# Minibinder design against a Sporosarcina Rpn family protein

The target is an Rpn family recombination-promoting nuclease/putative transposase from Sporosarcina.

Target sequence: MKDEHLQDAFTSWVDMSRDSQGLLAYNARLKEVLDEEAFINEAKLREEAANLKLEAKKDQWIKQGVEQTARRLLKMKMDEKAVAEGTGLTIERVKEIKKEMNL

Starting minibinder: MSSSTKKAIVKFVKGSYQLLTELLDEVIDDGDGDDDEAAFKQIFEAFLRKQDKIIDKLQDESSS

Predicted structure:
Amino acid sequence: MKDEHLQDAFTSWVDMSRDSQGLLAYNARLKEVLDEEAFINEAKLREEAANLKLEAKKDQWIKQGVEQTARRLLKMKMDEKAVAEGTGLTIERVKEIKKEMNL
Amino acid sequence: MSSSTKKAIVKFVKGSYQLLTELLDEVIDDGDGDDDEAAFKQIFEAFLRKQDKIIDKLQDESSS
Repeated sequence: MKDEHLQDAFTSWVDMSRDSQGLLAYNARLKEVLDEEAFINEAKLREEAANLKLEAKKDQWIKQGVEQTARRLLKMKMDEKAVAEGTGLTIERVKEIKKEMNL
Repeated sequence: MSSSTKKAIVKFVKGSYQLLTELLDEVIDDGDGDDDEAAFKQIFEAFLRKQDKIIDKLQDESSS
């Protein structure tokens, strides 16, 4: 049942392919789906430790994503400064990635 | 690629990662238990796929 709502949100996002406004609508719908009240209170203390672990994973996944996007933009022949601005990576890191790609 | 197309792509990529950060923060703040990592993966994969599709559209507009 909750998977159906999540799939509906993905479908909406695909249909809106234009800009960040469509992604904001997806975010609001995702929040509704993930807002589950029936969660177990006794796991709260263990959850604090798990949340610190999830924060570290979030940082890792975002870093992987921005570097993957940077490689894509470099293959599209965007200049290093534009890539750094879009991804939030330092210009030095973008230059390293470009060198690794033999560009 | 035109300067306006480059600016559009930069603006979109920047905003898309701001949105991704917000979505993942919401999963951390509201979610817990075993499904949090699966939700992260699902969001991340959908995000990259849709980001690529939108970048393709922006690039195609500059090619025509």

All structures and binding outcomes here are computed predictions rather than measurements.

## Step 1: I28D

With I28D, predicted binding goes down relative to the parent sequence, the best design so far. In the binder's first helix, Ile28 rests against target Asn51, Leu54 and Glu55. Aspartate gains a salt bridge to target Lys58 but sits near the like-charged Glu55, and the binder moves. The ion pair probably cannot repay the lost nonpolar contact. The parent stays.

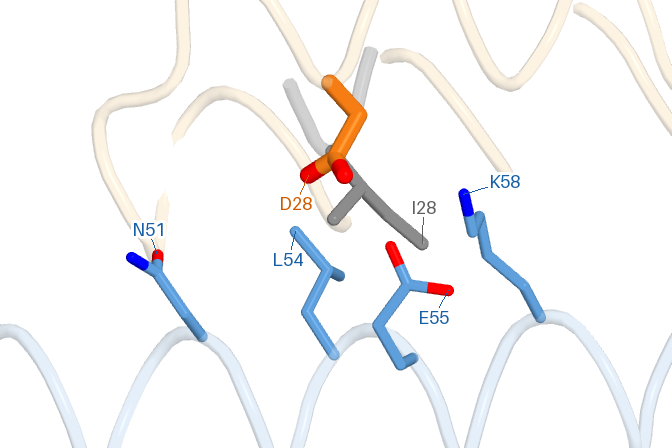
I28D, with the old side chain in gray, the new one in orange, and target Asn51, Leu54, Glu55 and Lys58 in blue. These views use one predicted model apiece and draw its polar contacts as dashes; a bond that most other predictions lack is treated as absent in the text.

## Step 2: F44Q

Modelled binding by the F44Q variant trails that of the parent sequence. Phe44, in the binder's second helix, lies against target Trp61 and Gly65. Glutamine still touches Trp61 and hydrogen-bonds to its backbone, but leaves Gly65, and the repositioned binder loses contacts with target Asn51, Lys58 and Gly86. A broad ring seems to cover this patch better than a flexible amide, so Phe44 stays.

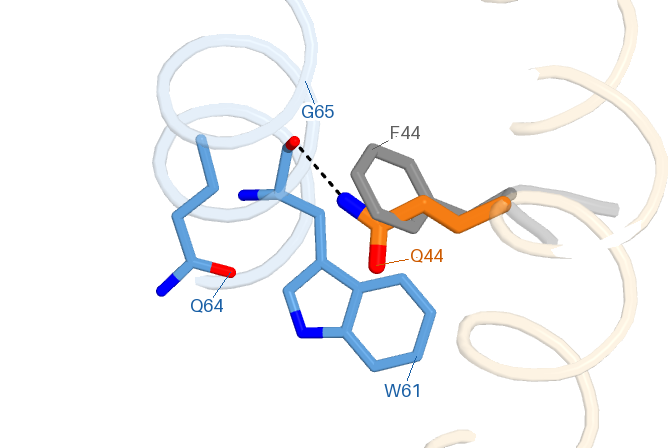
F44Q beside target Trp61, Gln64 and Gly65.

## Step 3: V10H+E26D+F40Y

The affinity predicted for V10H+E26D+F40Y falls far below that of the parent sequence, which is kept. In the parent, Val10 meets target Ala82 and Glu85, Glu26 pairs with target Lys31, and Phe40 covers target Leu54, Lys58 and Trp61. The variant cannot be placed reliably. A bulkier histidine or tyrosine's added hydroxyl could disturb close packing, but neither is tested alone.

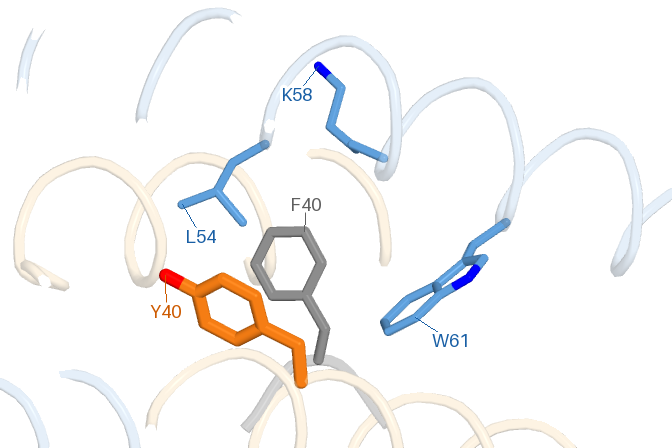
F40Y laid onto the earlier design's pose, with target Leu54, Lys58 and Trp61.

## Step 4: D32G+E37L+Q59I

For D32G+E37L+Q59I, the computed outcome for target engagement is a loss. Binder loop position 32 only grazes target Glu47 before and after, and Ile59 meets target Met76 as glutamine did. Leucine, however, cannot keep Glu37's salt bridge to target Lys57, and binder Lys6 loses its own to target Asp79 as the binder resettles. The missing ion pairs may explain the drop. All three substitutions are discarded.

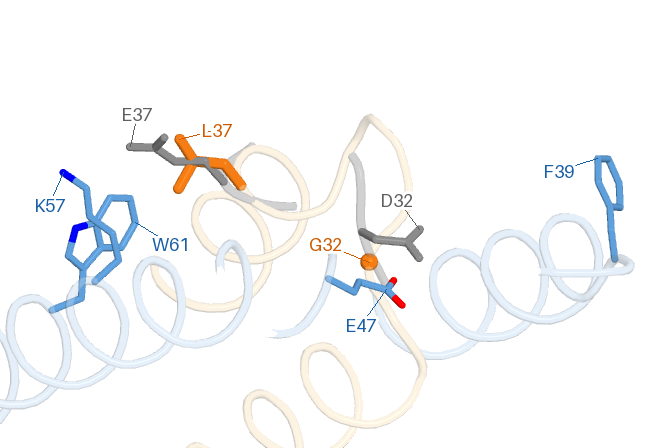
E37L and D32G, with target Phe39, Glu47, Lys57 and Trp61.

## Step 5: E37W+F44Q+A46I

The predicted outcome of E37W+F44Q+A46I is a large loss of binding, and the parent stands. Tryptophan removes the charge that pairs with target Lys57, while isoleucine enlarges a side chain that touches target Phe10. No dependable complex emerges to show their new contacts. F44Q is unfavorable alone, so the other two may add to its cost.

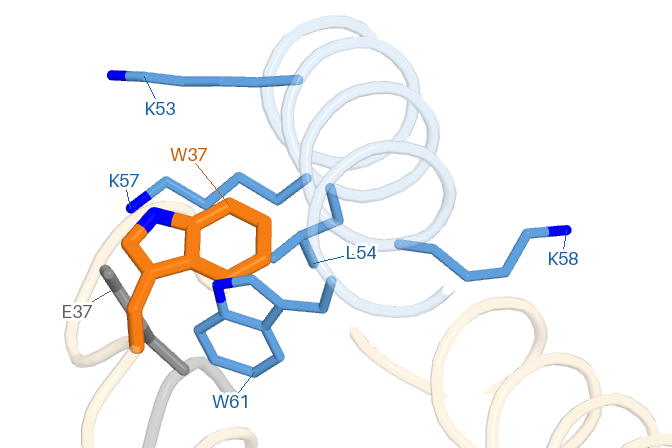
E37W laid onto the earlier design's pose, with target Lys53, Leu54, Lys57, Lys58 and Trp61.

## Step 6: V10N+K14R+Q59I

With V10N+K14R+Q59I, expected binding drops sharply, and none is retained. Asparagine puts a polar amide where Val10 meets target Ala82 and Glu85. Lys14 bonds to target Gly86 through its backbone, which arginine could also do, and Gln59 touches target Met76. The variant's placement is too uncertain to read, though both Val10 replacements accompanying large losses suggests a preference for a small nonpolar residue.

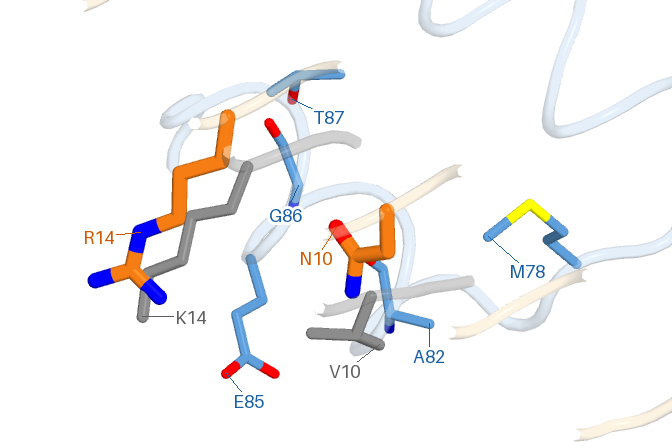
V10N and K14R, with target Met78, Ala82, Glu85, Gly86 and Thr87.

## Step 7: F12Y

Predicted binding by the F12Y variant resembles that of the parent sequence. Phe12, in the first helix, has no consistent partner on the target, and tyrosine only brushes target Ala9 in an altered pose. The hydroxyl apparently finds little to do here, and Phe12 remains.

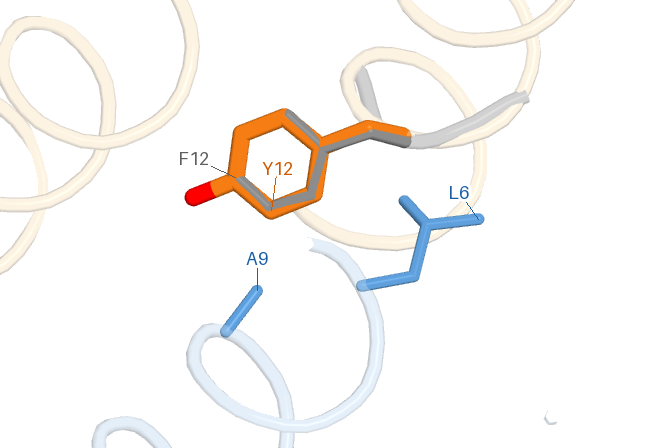
F12Y near target Leu6 and Ala9, with the old binder laid onto the new pose.

## Step 8: L19D+E37I+Q51T

The modelled affinity of L19D+E37I+Q51T is far lower than the parent's, so the set is dropped. Aspartate brings charge to where Leu19 lies against target Leu23 and Asn27. Isoleucine cannot pair with target Lys57, and threonine may be too short for Gln51's hydrogen bond to target Thr69. Without a trustworthy structure, these possible costs cannot be separated.

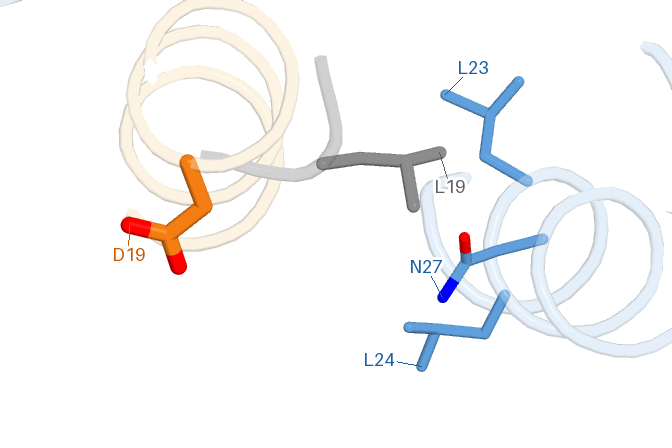
L19D laid onto the earlier design's pose, with target Leu23, Leu24 and Asn27.

## Step 9: E26Q

For E26Q, the predicted outcome for target engagement is essentially no change. Glu26, in the first helix, forms a salt bridge with target Lys31. Neutral glutamine finds no lasting partner, and the binder sits differently. This ion pair therefore seems dispensable, but removing it offers no advantage and the parent is kept.

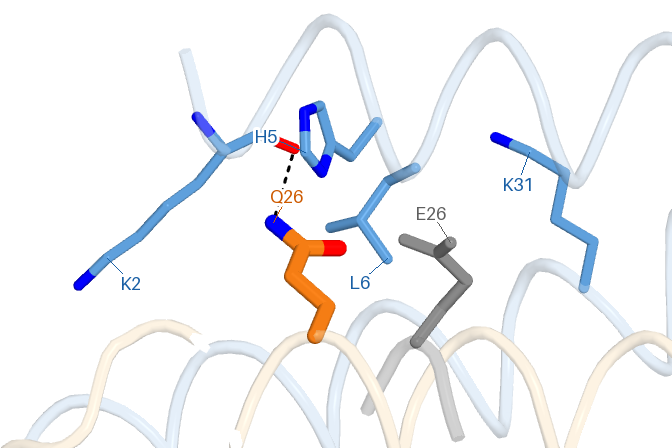
E26Q, with target Lys2, His5, Leu6 and Lys31.

## Step 10: L23F+F40K+K53A

The computed outcome of L23F+F40K+K53A is a large loss of binding. Binder position 23 trades target Leu30 for Leu34, Asp35 and Ala38, while position 53 stays clear of the target. Lys40 still reaches target Leu54 and Trp61 but not Lys58, and binder Ile28 and Asp36 also lose contacts. A positive charge near target Lys57 and Lys58 is a plausible cause, though not an isolated one. The parent stays.

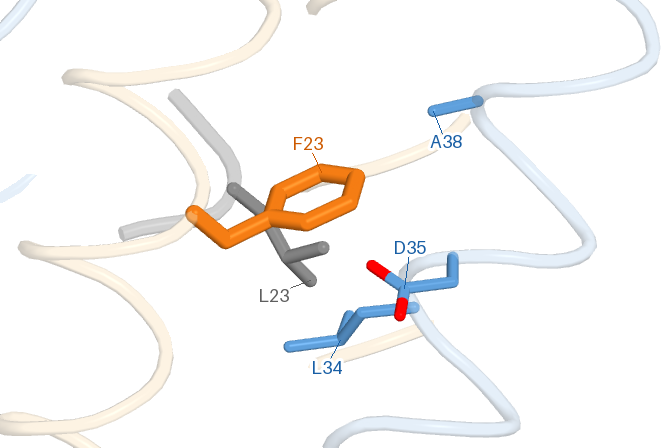
L23F beside target Leu34, Asp35 and Ala38, with the old binder laid onto the new pose.

## Step 11: Q42R+A46G+K50V

With Q42R+A46G+K50V, predicted binding stays about where it is. In the binder's second helix, position 42 has no regular target contact either way. Ala46 gives up target Phe10 and Lys50 gives up target Val14 as the binder rearranges, which suggests that these contacts contribute little. The substitutions are not carried forward.

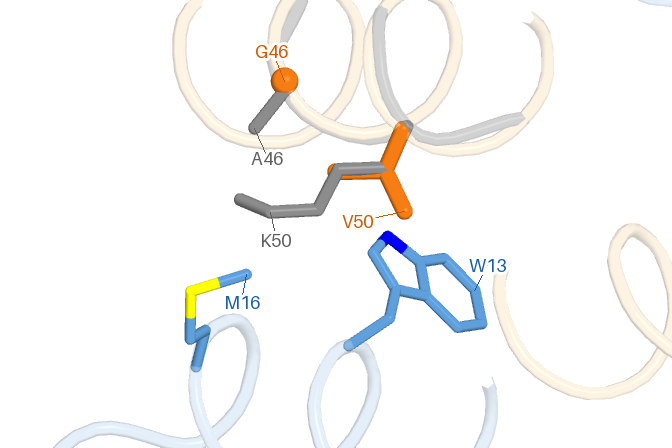
K50V and A46G near target Trp13 and Met16, with the old binder laid onto the new pose.

## Step 12: D52Q

Expected binding by the D52Q variant trails the parent's by a wide margin. Asp52, in the second helix, holds target Arg72 through a salt bridge and a backbone hydrogen bond. Glutamine is longer and neutral, and this change alone leaves the complex without a reliable arrangement. Aspartate's charge and short reach may both matter, and it is kept.

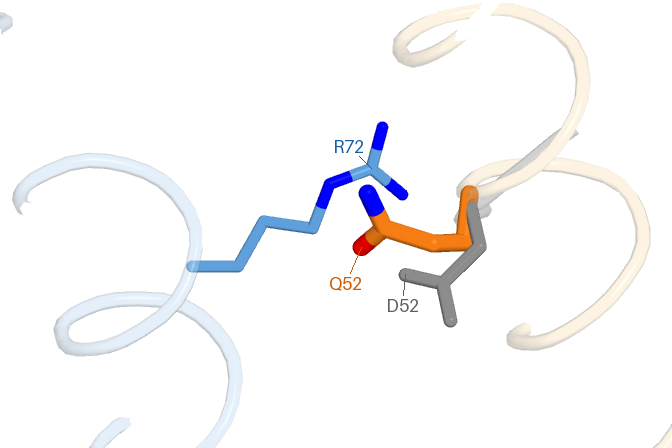
D52Q laid onto the earlier design's pose, with target Arg72.

## Step 13: K6Q

The affinity predicted for K6Q exceeds that of the parent sequence. Lys6, early in the first helix, touches target Met78 and forms a salt bridge with Asp79. Glutamine keeps the Met78 contact and hydrogen-bonds to the Asp79 backbone instead. The binder reseats, bringing its Leu23 to target Leu34 and its Ile55 to target Leu73. A shorter, neutral side chain may fit this target loop better. The variant becomes the parent sequence.

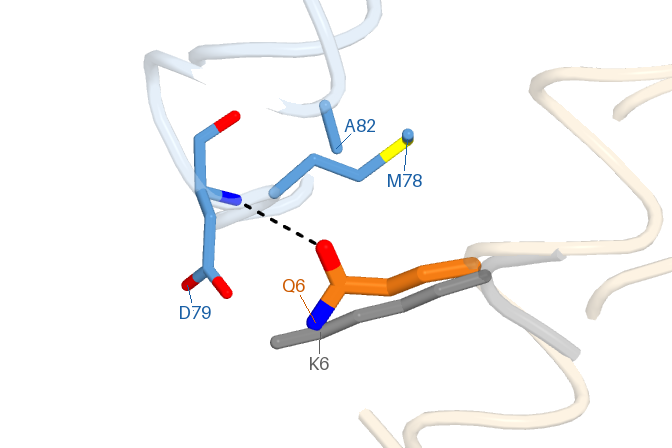
K6Q beside target Met78, Asp79 and Ala82, with the old binder laid onto the new pose.

## Step 14: A46N+D52Y+I55L

For A46N+D52Y+I55L, the modelled outcome for target engagement is a large loss. In the current parent, Ala46 is free of the target, Asp52 pairs with target Arg72, and Ile55 lies against target Leu73 and Met76. The variant has no credible docked position. Step 12 makes the bulky, neutral Tyr52 a likely contributor, although leucine's different branching could also matter. The K6Q parent stays.

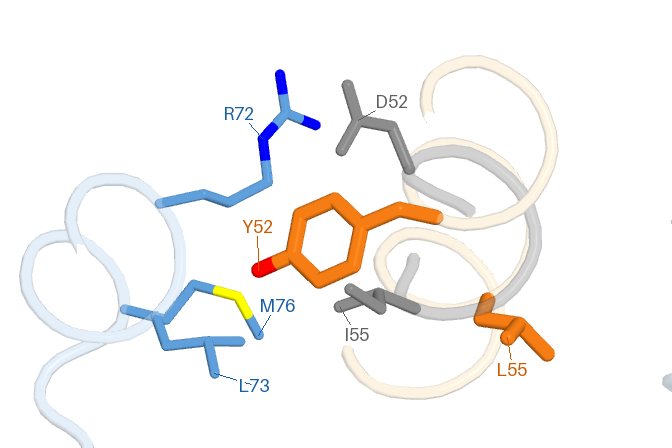
D52Y and I55L laid onto the earlier design's pose, with target Arg72, Leu73 and Met76.

## Step 15: L24V+D25K+D52L

The predicted outcome of L24V+D25K+D52L is a loss of binding, and the parent is unchanged. The shorter Val24 keeps target Lys58 but misses Ile62. Lys25 sheds both aspartate's salt bridge to Lys58 and its repulsion with target Glu55. Leu52 touches target Arg72 without an ion pair. As the binder moves, its Leu48 gains target Gln68, while contacts with target Leu34, Glu55 and Gly65 lapse. The contacts do not explain why this loss is milder than that of D52Q.

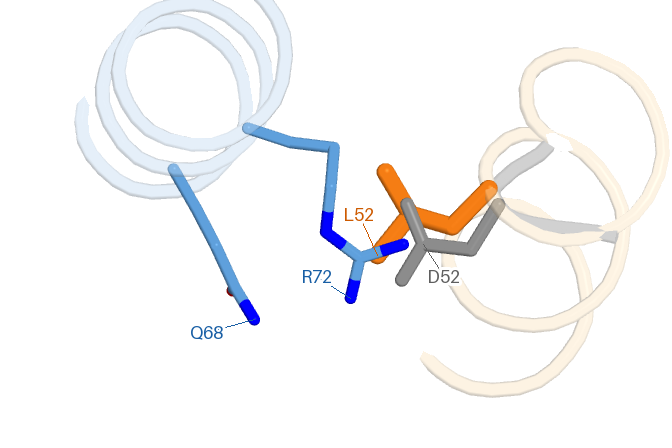
D52L beside target Gln68 and Arg72, with the old binder laid onto the new pose.

## Step 16: M1P+K14R+F40M

With M1P+K14R+F40M, computed binding goes up. At the binder's N-terminus, Pro1 keeps target Met78 but leaves Met76. Arg14 adds target Glu85 to the Gly86 contact, and Met40 covers target Leu54, Lys58 and Trp61 as phenylalanine did. Binder Leu23 parts from target Leu34 in the new pose. Arginine's reach or methionine's flexible, nonpolar chain may help, but no single substitution can be credited. All three join K6Q in the parent sequence.

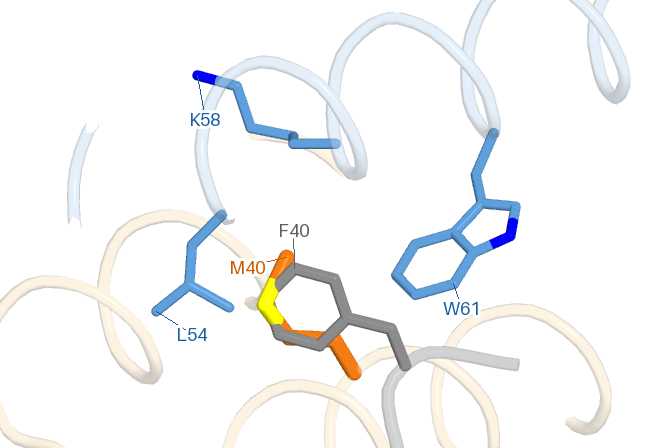
F40M beside target Leu54, Lys58 and Trp61.

## Step 17: Y17P+F44R+Q51H

Predicted binding by the Y17P+F44R+Q51H variant falls far behind that of the parent sequence, which stays. Binder Tyr17 lies against target Gly65, Val66 and Thr69, hydrogen-bonding to the first two backbones and to Thr69. Proline retains only a Val66 contact and may distort the first helix. Arg44 keeps target Trp61 but loses Gly65, and His51 touches Thr69 without glutamine's hydrogen bond. Together they strip this patch, which a new contact between binder Leu20 and target Ile62 evidently cannot offset.

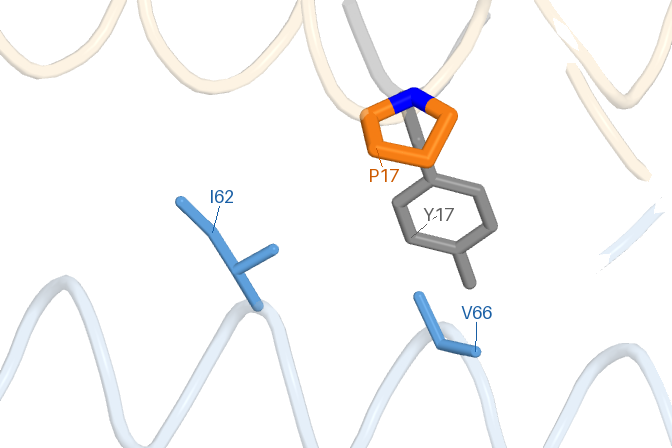
Y17P beside target Ile62 and Val66, with the old binder laid onto the new pose.

## Step 18: V13A+I28V+Q51N

The affinity expected from V13A+I28V+Q51N is far below the parent's, and the set is discarded. Each substitution shortens a binder side chain. Ala13 no longer reaches target Thr69, Asn51 only skims it, and Val28 keeps target Leu54 but loses Glu55 and Lys58. Binder Tyr17 also loses its hydrogen bond to target Val66, and Met40 leaves Lys58. Despite new contacts with target Ile62 and Leu73, the interface is probably underfilled.

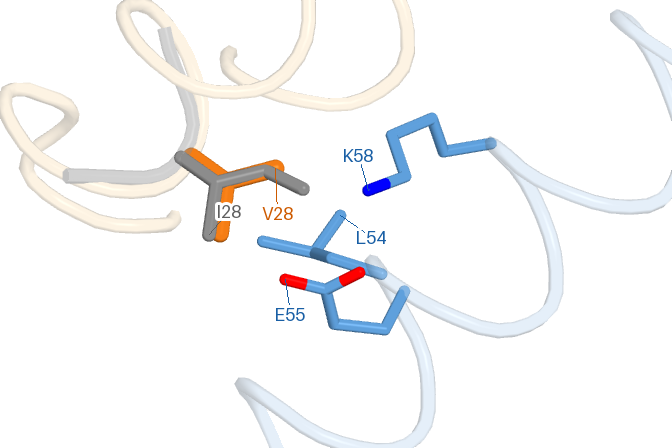
I28V beside target Leu54, Glu55 and Lys58.

## Step 19: Y17L+D25M+D52E

For Y17L+D25M+D52E, the predicted outcome for target engagement is a loss. Leu17 touches target Val66 and Thr87 but makes none of tyrosine's hydrogen bonds. Met25 contacts target Lys58 without a salt bridge, and Glu52 keeps the ion pair with target Arg72 but loses the backbone hydrogen bond. Binder Val13 gains target Leu73, yet the missing polar interactions seem to weigh more. The parent stays.

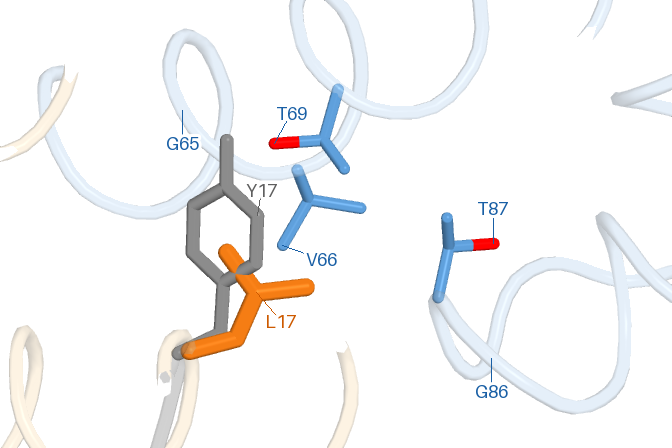
Y17L beside target Gly65, Val66, Thr69, Gly86 and Thr87, with the old binder laid onto the new pose.

## Final design: M1P+K6Q+K14R+F40M

The best design is the parent sequence from step 16. It has a confidently modelled interface and is predicted to bind far better than the starting minibinder.

Final sequence: PSSSTQKAIVKFVRGSYQLLTELLDEVIDDGDGDDDEAAMKQIFEAFLRKQDKIIDKLQDESSS

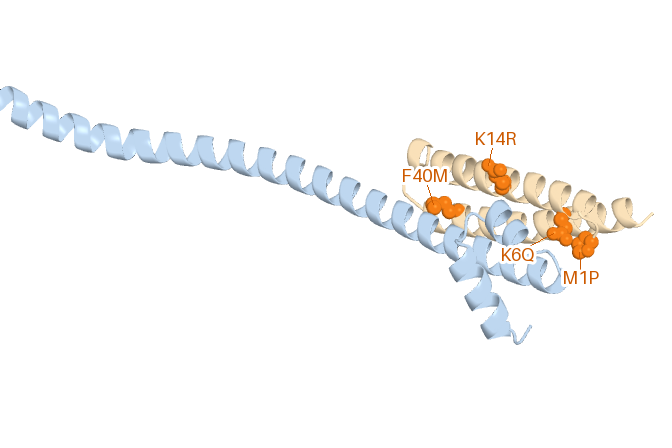
The whole final complex, with the target in pale blue, the binder in pale orange and side chains that differ from the start as orange spheres.

## What the target wants from a binder

The predictions favor a binder that covers the target helix from Leu54 to Met76, plus the adjoining stretch through Gly86. Around target Leu54, Lys58 and Trp61, they favor sizeable nonpolar side chains: Leu24, Ile28, methionine or phenylalanine at 40, and Phe44. Around target Gly65 and Thr69, they favor Val13 for packing and Tyr17 and Gln51 for hydrogen bonds.

Target Arg72 appears best served by binder Asp52, with Asp56 as a second partner, while binder Asp25 and Glu37 pair with target Lys58 and Lys57. Further along, the preferred binder has Ile55 against target Leu73 and Met76, neutral Gln6 at the Met78–Asp79 loop, and compact Val10 against target Ala82. Pro1, Arg14 and Met40 are supported only as a set.

The predictions disfavor polar replacements at binder positions 28 and 44, replacing Asp52, and shortening several packed side chains at once. They also argue against losing Tyr17 or Glu37, although that evidence comes from combined substitutions. The tested changes at binder positions 12, 26, 42 and 50 make little predicted difference.